Researcher: An aspartate in a loop marks this site on the HypC/HybG/HupF family hydrogenase formation chaperone from a Geodermatophilaceae bacterium.

The target is: MCLTVPGQILGLAPDSLGQVALVDVIGVSRRVNVGTLDDEQQVGPGDWILIHMGCALAKIDETEATRLLGSLTPGSHPGSSADPR

The starting nanobody, numbered sequentially along its chain, is: QVQLQESGGGLVQAGGSLRLSCAASGRTLSDFTMGWFRQAPGKEREFVAAISWSGGITKYVDSVKGRFTISRDNSKNTVYLEMNSLKPEDTAVYYCGASLWRSVLLTSPSYYDYWGQGTQVTVSS

Predicted complex (target, then binder):
């Protein structure tokens, strides 16, 4: 699936020289190339990124990440009591 | 693996200037965010300044803004801290650090992977 998805940076992958991050993507830890980000895209642990084809496309803020996750995982927020019908 | 060595510390009167250098060996500094930290006796190591791997972005702790300038010279594999208008409260051991994280915003010492041995700066009144 060639979707652009948000992910939250967990840490740097070992021996990647800062080029690869471990990123939480909807509860799954993924390796993501963060060497694609420009210098202005200052990323650290807990920051959100857009991911496309295994590469970081841009840094995004938590509000934008939450909006995008809501569109990808309907009924995932705490107030939902309904199972899919 | 990178080895870092600070130099340029010493005794200086209040209002004076010093320039610290941090020379690297083993690896090029162009892959690291570089930072300066300082530690006064009985205190925690605190952030002073950082510079991005490209040199285009810097960050300073508020107490040194306008007085200290961080810079890098990748051809000499060296980072500098130019300290002007020095005050007695600037007295500390100054440490150069290198981080694999590509963010000057990560100011905790825990984000820095490699350290020098430190150089003493003493500012007398």
């Amino acid at each position: 699936m060639c979707l652009t998805v948000p992910g939250q940076i967990l840490g740097l992958a070992p021996d990647s020289l800062g080029q690869v991050a471990l990123v939480d993507v909807i509860g799954v830890s993924r390796r993501v190339n963060v060497g694609t980000l420009d210098d202005e895209q200052q990323v650290g642990p807990g920051d959100w990124i857009l991911i496309h084809m295994g590469c970081a496309l841009a840094k995004i803020d938590e509000t934008e990440a939450t909006r995008l996750l809501g569109s990808l995982t309907p009924g995932s927020h705490p107030g939902s009591s309904a199972d899919p019908r | 693996q990178v080895q870092l060595q600070e130099s340029g510390g010493g005794l200086v009167q209040a209002g004076g200037s010093l320039r610290l250098s941090c020379a690297a060996s083993g690896r090029t500094l162009s892959d690291f965010t570089m930072g300066w930290f300082r530690q006064a006796p009985g205190k925690e190591r605190e952030f002073v300044a950082a510079i991005s791997w490209s040199g285009g972005i810097t960050k300073y702790v508020d107490s040194v803004k306008g007085r200290f300038t961080i810079s890098r010279d990748n051809s000499k594999n060296t980072v500098y801290l130019e300290m002007n208008s020095l005050k007695p409260e600037d007295t500390a051991v100054y440490y150069c650090g290198a981080s694999l994280w590509r963010s000057v915003l990560l100011t905790s010492p825990s984000y820095y992977d490699y350290w020098g041995q430190g150089t003493q700066v003493t500012v007398s009144s």

How do they meet?

Modeller: Every structure and outcome here is a prediction, with no binding measurements behind it. The aspartate is target D39, surrounded by the binder's CDR2 loop. From CDR3, W101 lies across target I9, G11, L12, G44 and P45, while its neighbours reach target L17 and Q42. Each variant is compared with the incumbent, the best design so far.

Researcher: What does S54Y do in CDR2?

Modeller: Computed binding goes down sharply. S54 sits against target D39 and hydrogen-bonds to it, whereas the tyrosine variant cannot be placed reliably. A rigid aromatic ring may fit poorly so close to the aspartate.

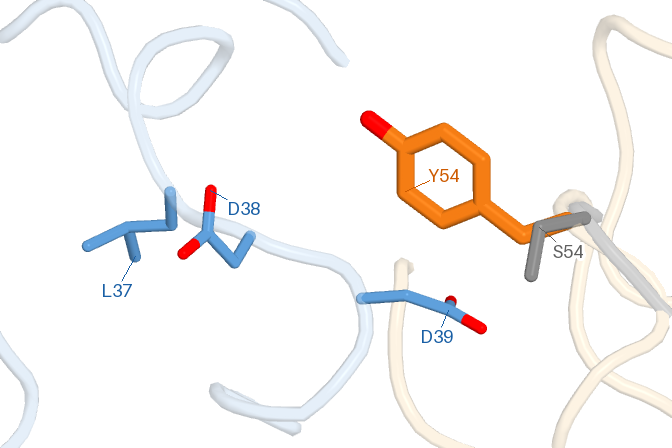
S54Y on the earlier design's pose, with the old side chain gray, the new one orange, and target L37, D38 and D39 blue. Here and below, any dashes link polar atoms that lie close in one sampled model; the text goes by what most predictions agree on, which may be fewer bonds.

Researcher: And F32Y in CDR1 with G56S in CDR2?

Modeller: Computed binding goes up, and this variant becomes the incumbent. Neither ring at 32 keeps in contact with the target. G56 only grazes target D39, while serine hydrogen-bonds to it. That may help, but the mutations come together, so neither can take the credit.

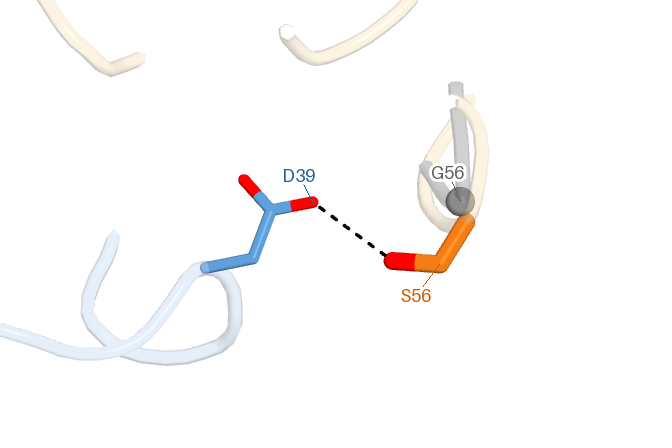
G56S beside target D39.

Researcher: What about W53L, also in CDR2?

Modeller: It sends computed binding up and is carried forward. Tryptophan rests on target D39 and hydrogen-bonds to it; leucine bonds to it through the backbone. Perhaps the smaller side chain lets the main chain approach the carboxylate more comfortably.

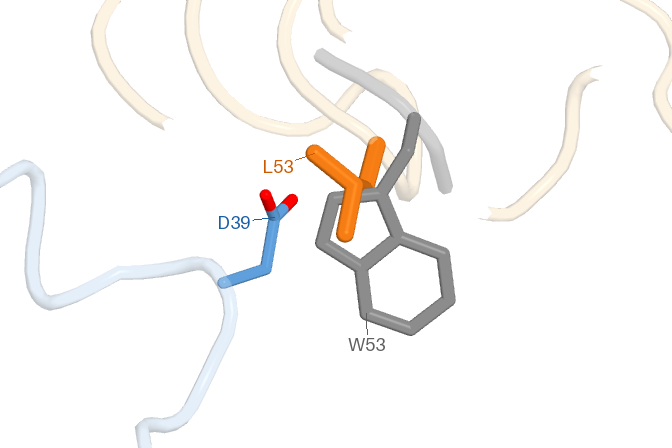
W53L next to target D39.

Researcher: How does V104L fare in CDR3?

Modeller: Computed binding goes far down. Both residues make a backbone hydrogen bond to target Q42, but binder S54 stops packing against target D39, and binder R102 loses its backbone bond with target V43. The longer side chain may displace both loops.

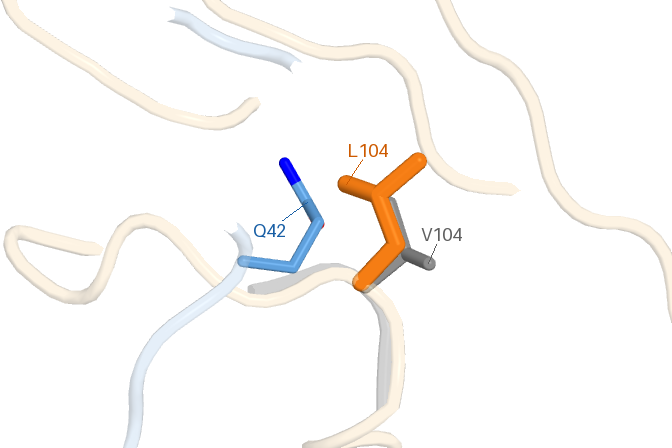
V104L with target Q42.

Researcher: What happens with L100A and R102W together in CDR3?

Modeller: The pair takes computed binding down steeply. In the incumbent, L100 makes a hydrophobic contact with target L17, and R102 pairs backbone to backbone with target V43. The variant has no dependable bound arrangement. Lost packing, added bulk or both could be responsible.

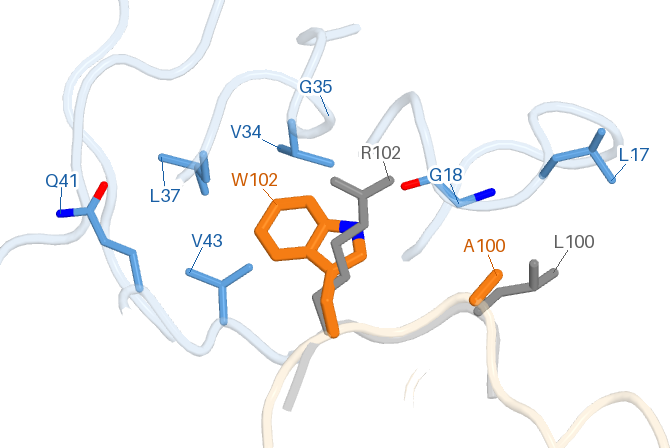
L100A and R102W on the earlier design's pose, among target residues including L17, G18 and V43.

Researcher: And R102Q alone?

Modeller: Computed binding again goes a long way down, and the binder's placement becomes uncertain. Glutamine could in principle make the same backbone bond to target V43, so that contact does not explain it. Arginine's reach or charge probably matters.

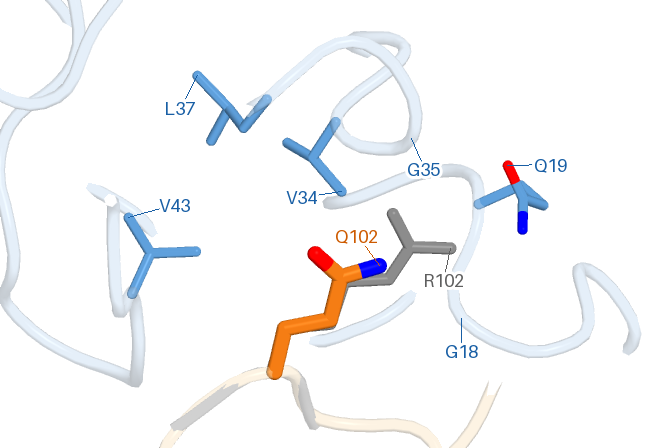
R102Q on the earlier design's pose, near target G18, Q19 and V43.

Researcher: What does S56K do in CDR2?

Modeller: Computed binding holds about level, and the incumbent keeps serine. Lysine gives up the hydrogen bond to target D39 and only brushes D39 and E40. Either that bond contributes little, or attraction to these acidic residues makes up for it.

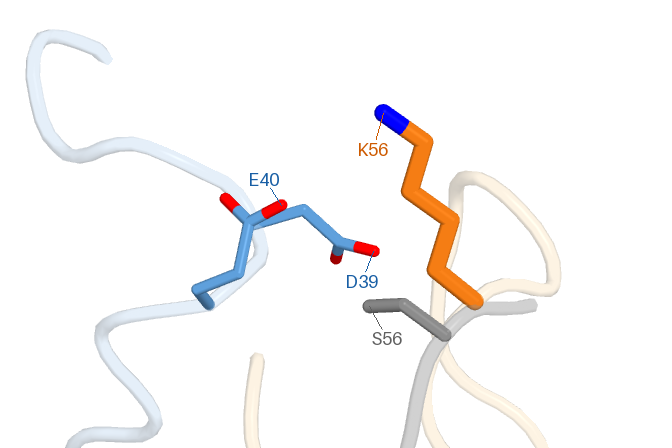
S56K beside target D39 and E40.

Researcher: How about Y111I, late in CDR3?

Modeller: Computed binding goes down heavily. Tyrosine lies against target P45, while isoleucine finds no lasting contact. Aromatic faces pack well on proline rings, and the shorter, branched side chain probably cannot reach.

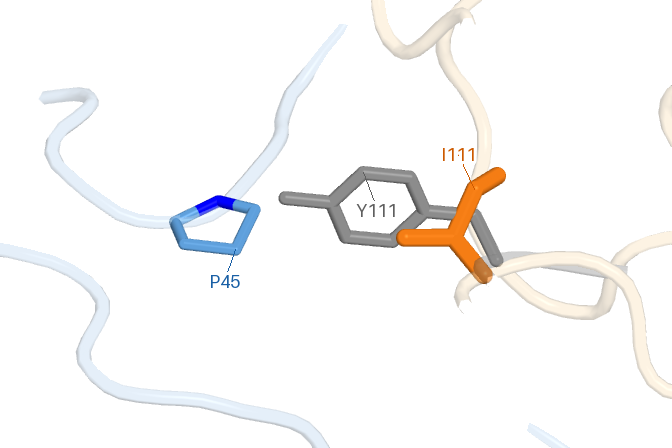
Y111I with target P45.

Researcher: What about G55P in CDR2 with L100G in CDR3?

Modeller: Together they drive computed binding far down. G55 lightly touches target D39 and L100 covers target L17, but the variant has no trustworthy pose. Proline restricts the backbone and lacks an amide hydrogen, while glycine removes a hydrophobic side chain; either could do the damage.

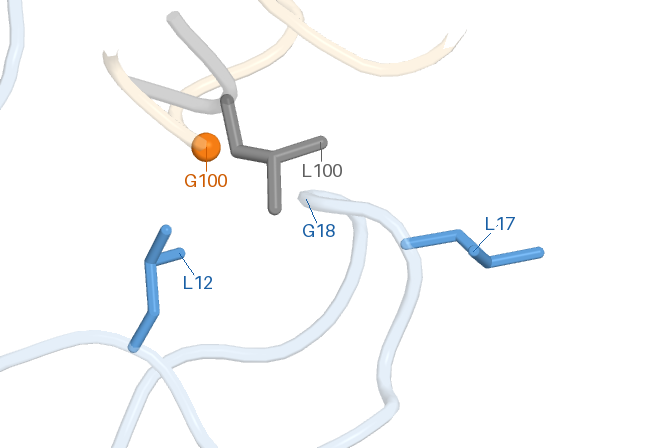
L100G near target L12, L17 and G18.

Researcher: And S103N in CDR3?

Modeller: Computed binding goes down sharply. Serine nestles against target Q42, and with asparagine the binder has no reliable position. The larger amide may not fit where the loop runs close to the target.

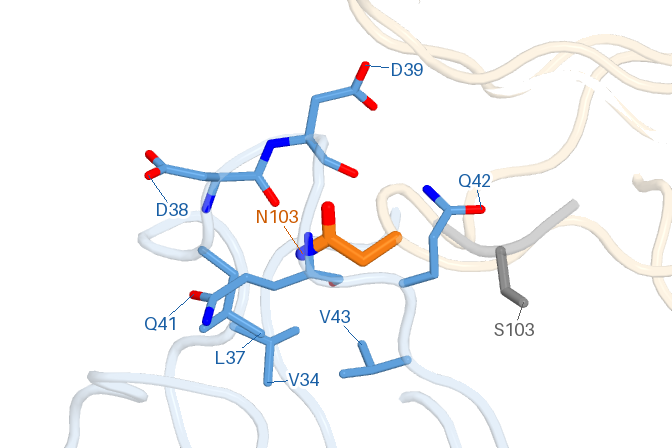
S103N on the earlier design's pose, among target residues including Q41, Q42 and V43.

Researcher: What comes of S52T with L53F in CDR2?

Modeller: Computed binding is down by a wide margin. Both positions lose their hydrogen bonds to target D39 and merely skim it. Binder S54 loses its backbone bond and packing there, and binder I57 leaves target E40. A new contact between binder L105 and target Q42 does not compensate. Added bulk at either position may push CDR2 away.

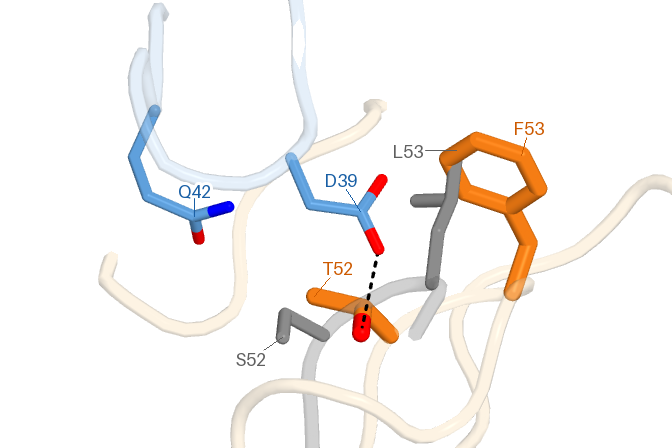
S52T and L53F with target D39 and Q42.

Researcher: Back in CDR3, what does S103A do?

Modeller: It too takes computed binding far down. Serine's contact with target Q42 gives way to an uncertain pose. Alanine is smaller, so crowding cannot explain both mutations here. The position seems to need serine's hydroxyl on a compact side chain.

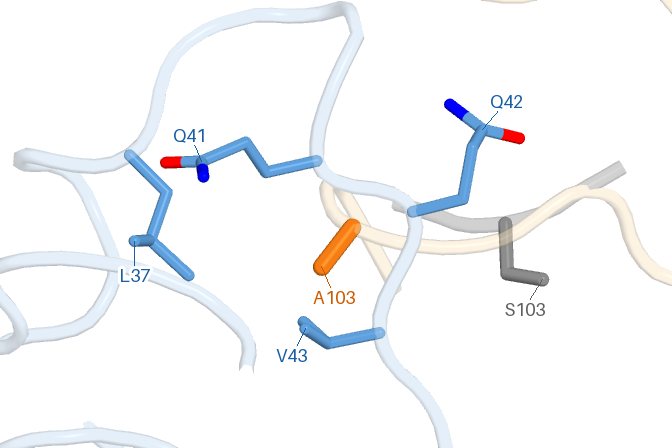
S103A on the earlier design's pose, near target L37, Q41, Q42 and V43.

Researcher: How does G55L fare in CDR2?

Modeller: Computed binding goes down steeply. Leucine loses glycine's slight contact with target D39. The bonds to D39 from the binder's S54 backbone and S56 also disappear, as does binder R102's pairing with target V43. Glycine probably permits a turn that leucine cannot easily adopt.

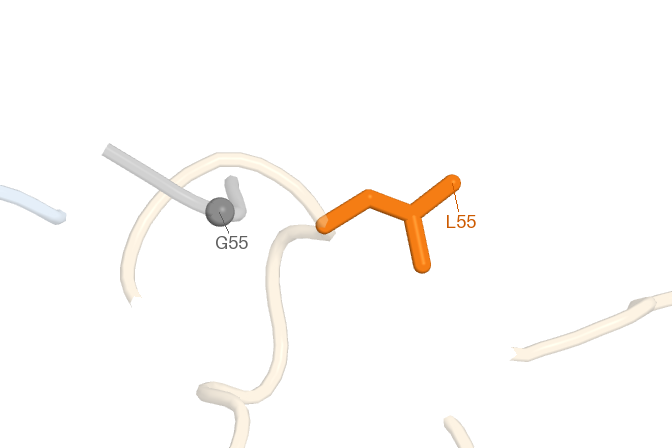
G55L, with no target residue near enough to be drawn.

Researcher: And S52A in the same loop?

Modeller: That brings computed binding down a long way. Alanine lacks the hydroxyl that hydrogen-bonds to target D39, and no convincing complex emerges. So small a change points to the hydroxyl as an anchor.

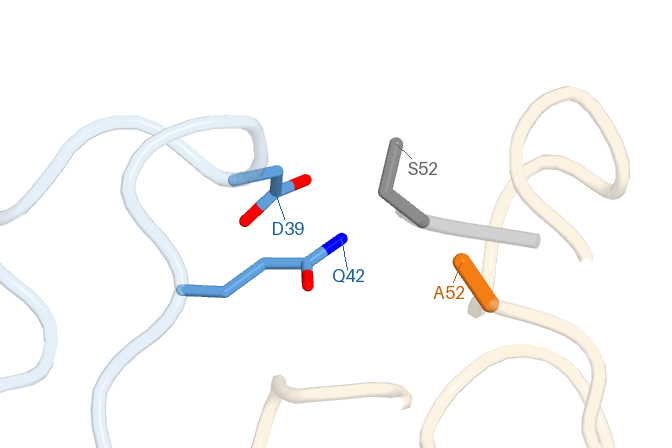
S52A near target D39 and Q42.

Researcher: What about S52G in CDR2 with V104H in CDR3?

Modeller: Computed binding goes far down. The incumbent bonds to target D39 through S52 and to target Q42 through the V104 backbone; the variant cannot be placed with confidence. Losing the hydroxyl and enlarging residue 104 both echo earlier losses, though their shares cannot be separated.

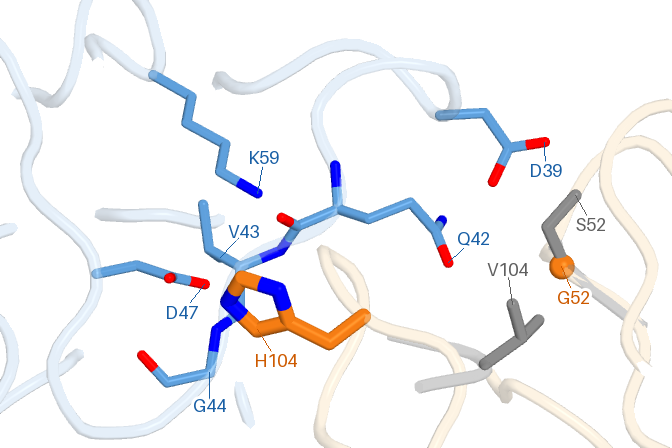
S52G and V104H on the earlier design's pose, among target residues including D39, Q42 and D47.

Researcher: What does S54K do in CDR2?

Modeller: Computed binding goes up, making this the incumbent. Lysine loses serine's side-chain hydrogen bond to target D39 but keeps the backbone bond and packing. The backbones of binder G55 and S56 now bond to D39 too, and binder R102 gains a bond to the backbone of target G18. A flexible, positive side chain plausibly suits this acidic patch in a way tyrosine does not, letting the loop close around the carboxylate.

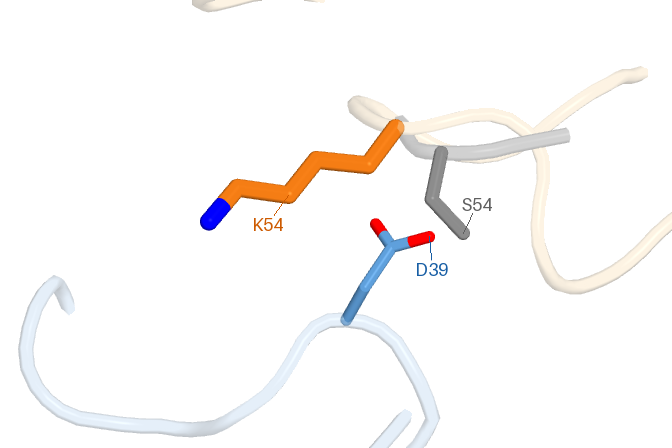
S54K beside target D39.

Researcher: And L106G in CDR3?

Modeller: It sends computed binding sharply down, so leucine stays. L106 rests against target P45, and with glycine the pose is unreliable. Lost hydrophobic contact or a looser loop could account for that.

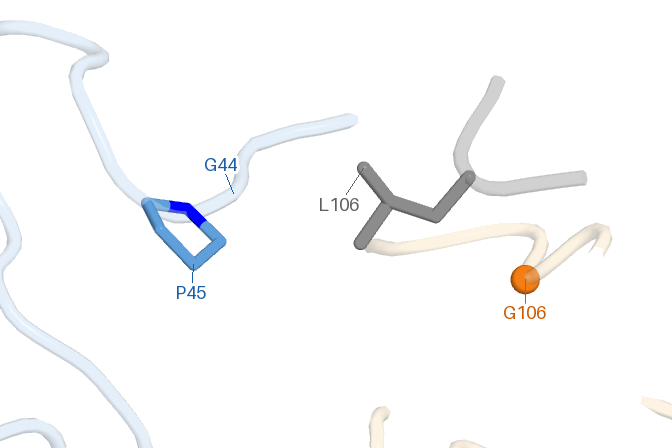
L106G with target G44 and P45.

Researcher: Which design is best overall?

Modeller: The one carrying F32Y, W53L, S54K and G56S, whose computed binding is far above the start and whose interface is confidently predicted.

Its sequence is: QVQLQESGGGLVQAGGSLRLSCAASGRTLSDYTMGWFRQAPGKEREFVAAISLKGSITKYVDSVKGRFTISRDNSKNTVYLEMNSLKPEDTAVYYCGASLWRSVLLTSPSYYDYWGQGTQVTVSS

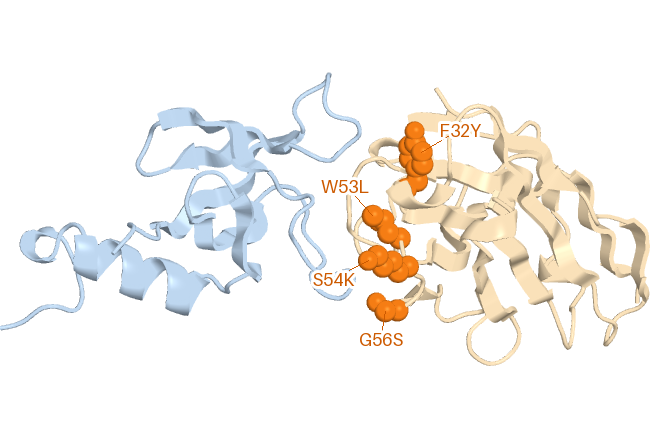
The whole final complex, with the target pale blue, the binder pale orange and side chains that differ from the start as orange spheres.

Researcher: What does this target want from a binder?

Modeller: The predictions favor a CDR2 that wraps target D39 in hydrogen-bond donors, many from the backbone. That means serine at 52, leucine over tryptophan at 53, lysine at 54 and glycine at 55, with serine or lysine at 56.

In CDR3 they favor arginine at 102, reaching target G18, Q19 and V43, then compact serine at 103 and valine at 104 along target Q42. Hydrophobic L106 and aromatic Y111 cover target P45. The binder also keeps the broad packing of W101 and the contact of L100 with target L17, though W101 is never mutated and L100 never alone.

The predictions argue against removing the hydroxyl at 52 or 103, putting tyrosine at 54, adding bulk at 55, 103 or 104, replacing R102, or trimming the side chains that meet target P45.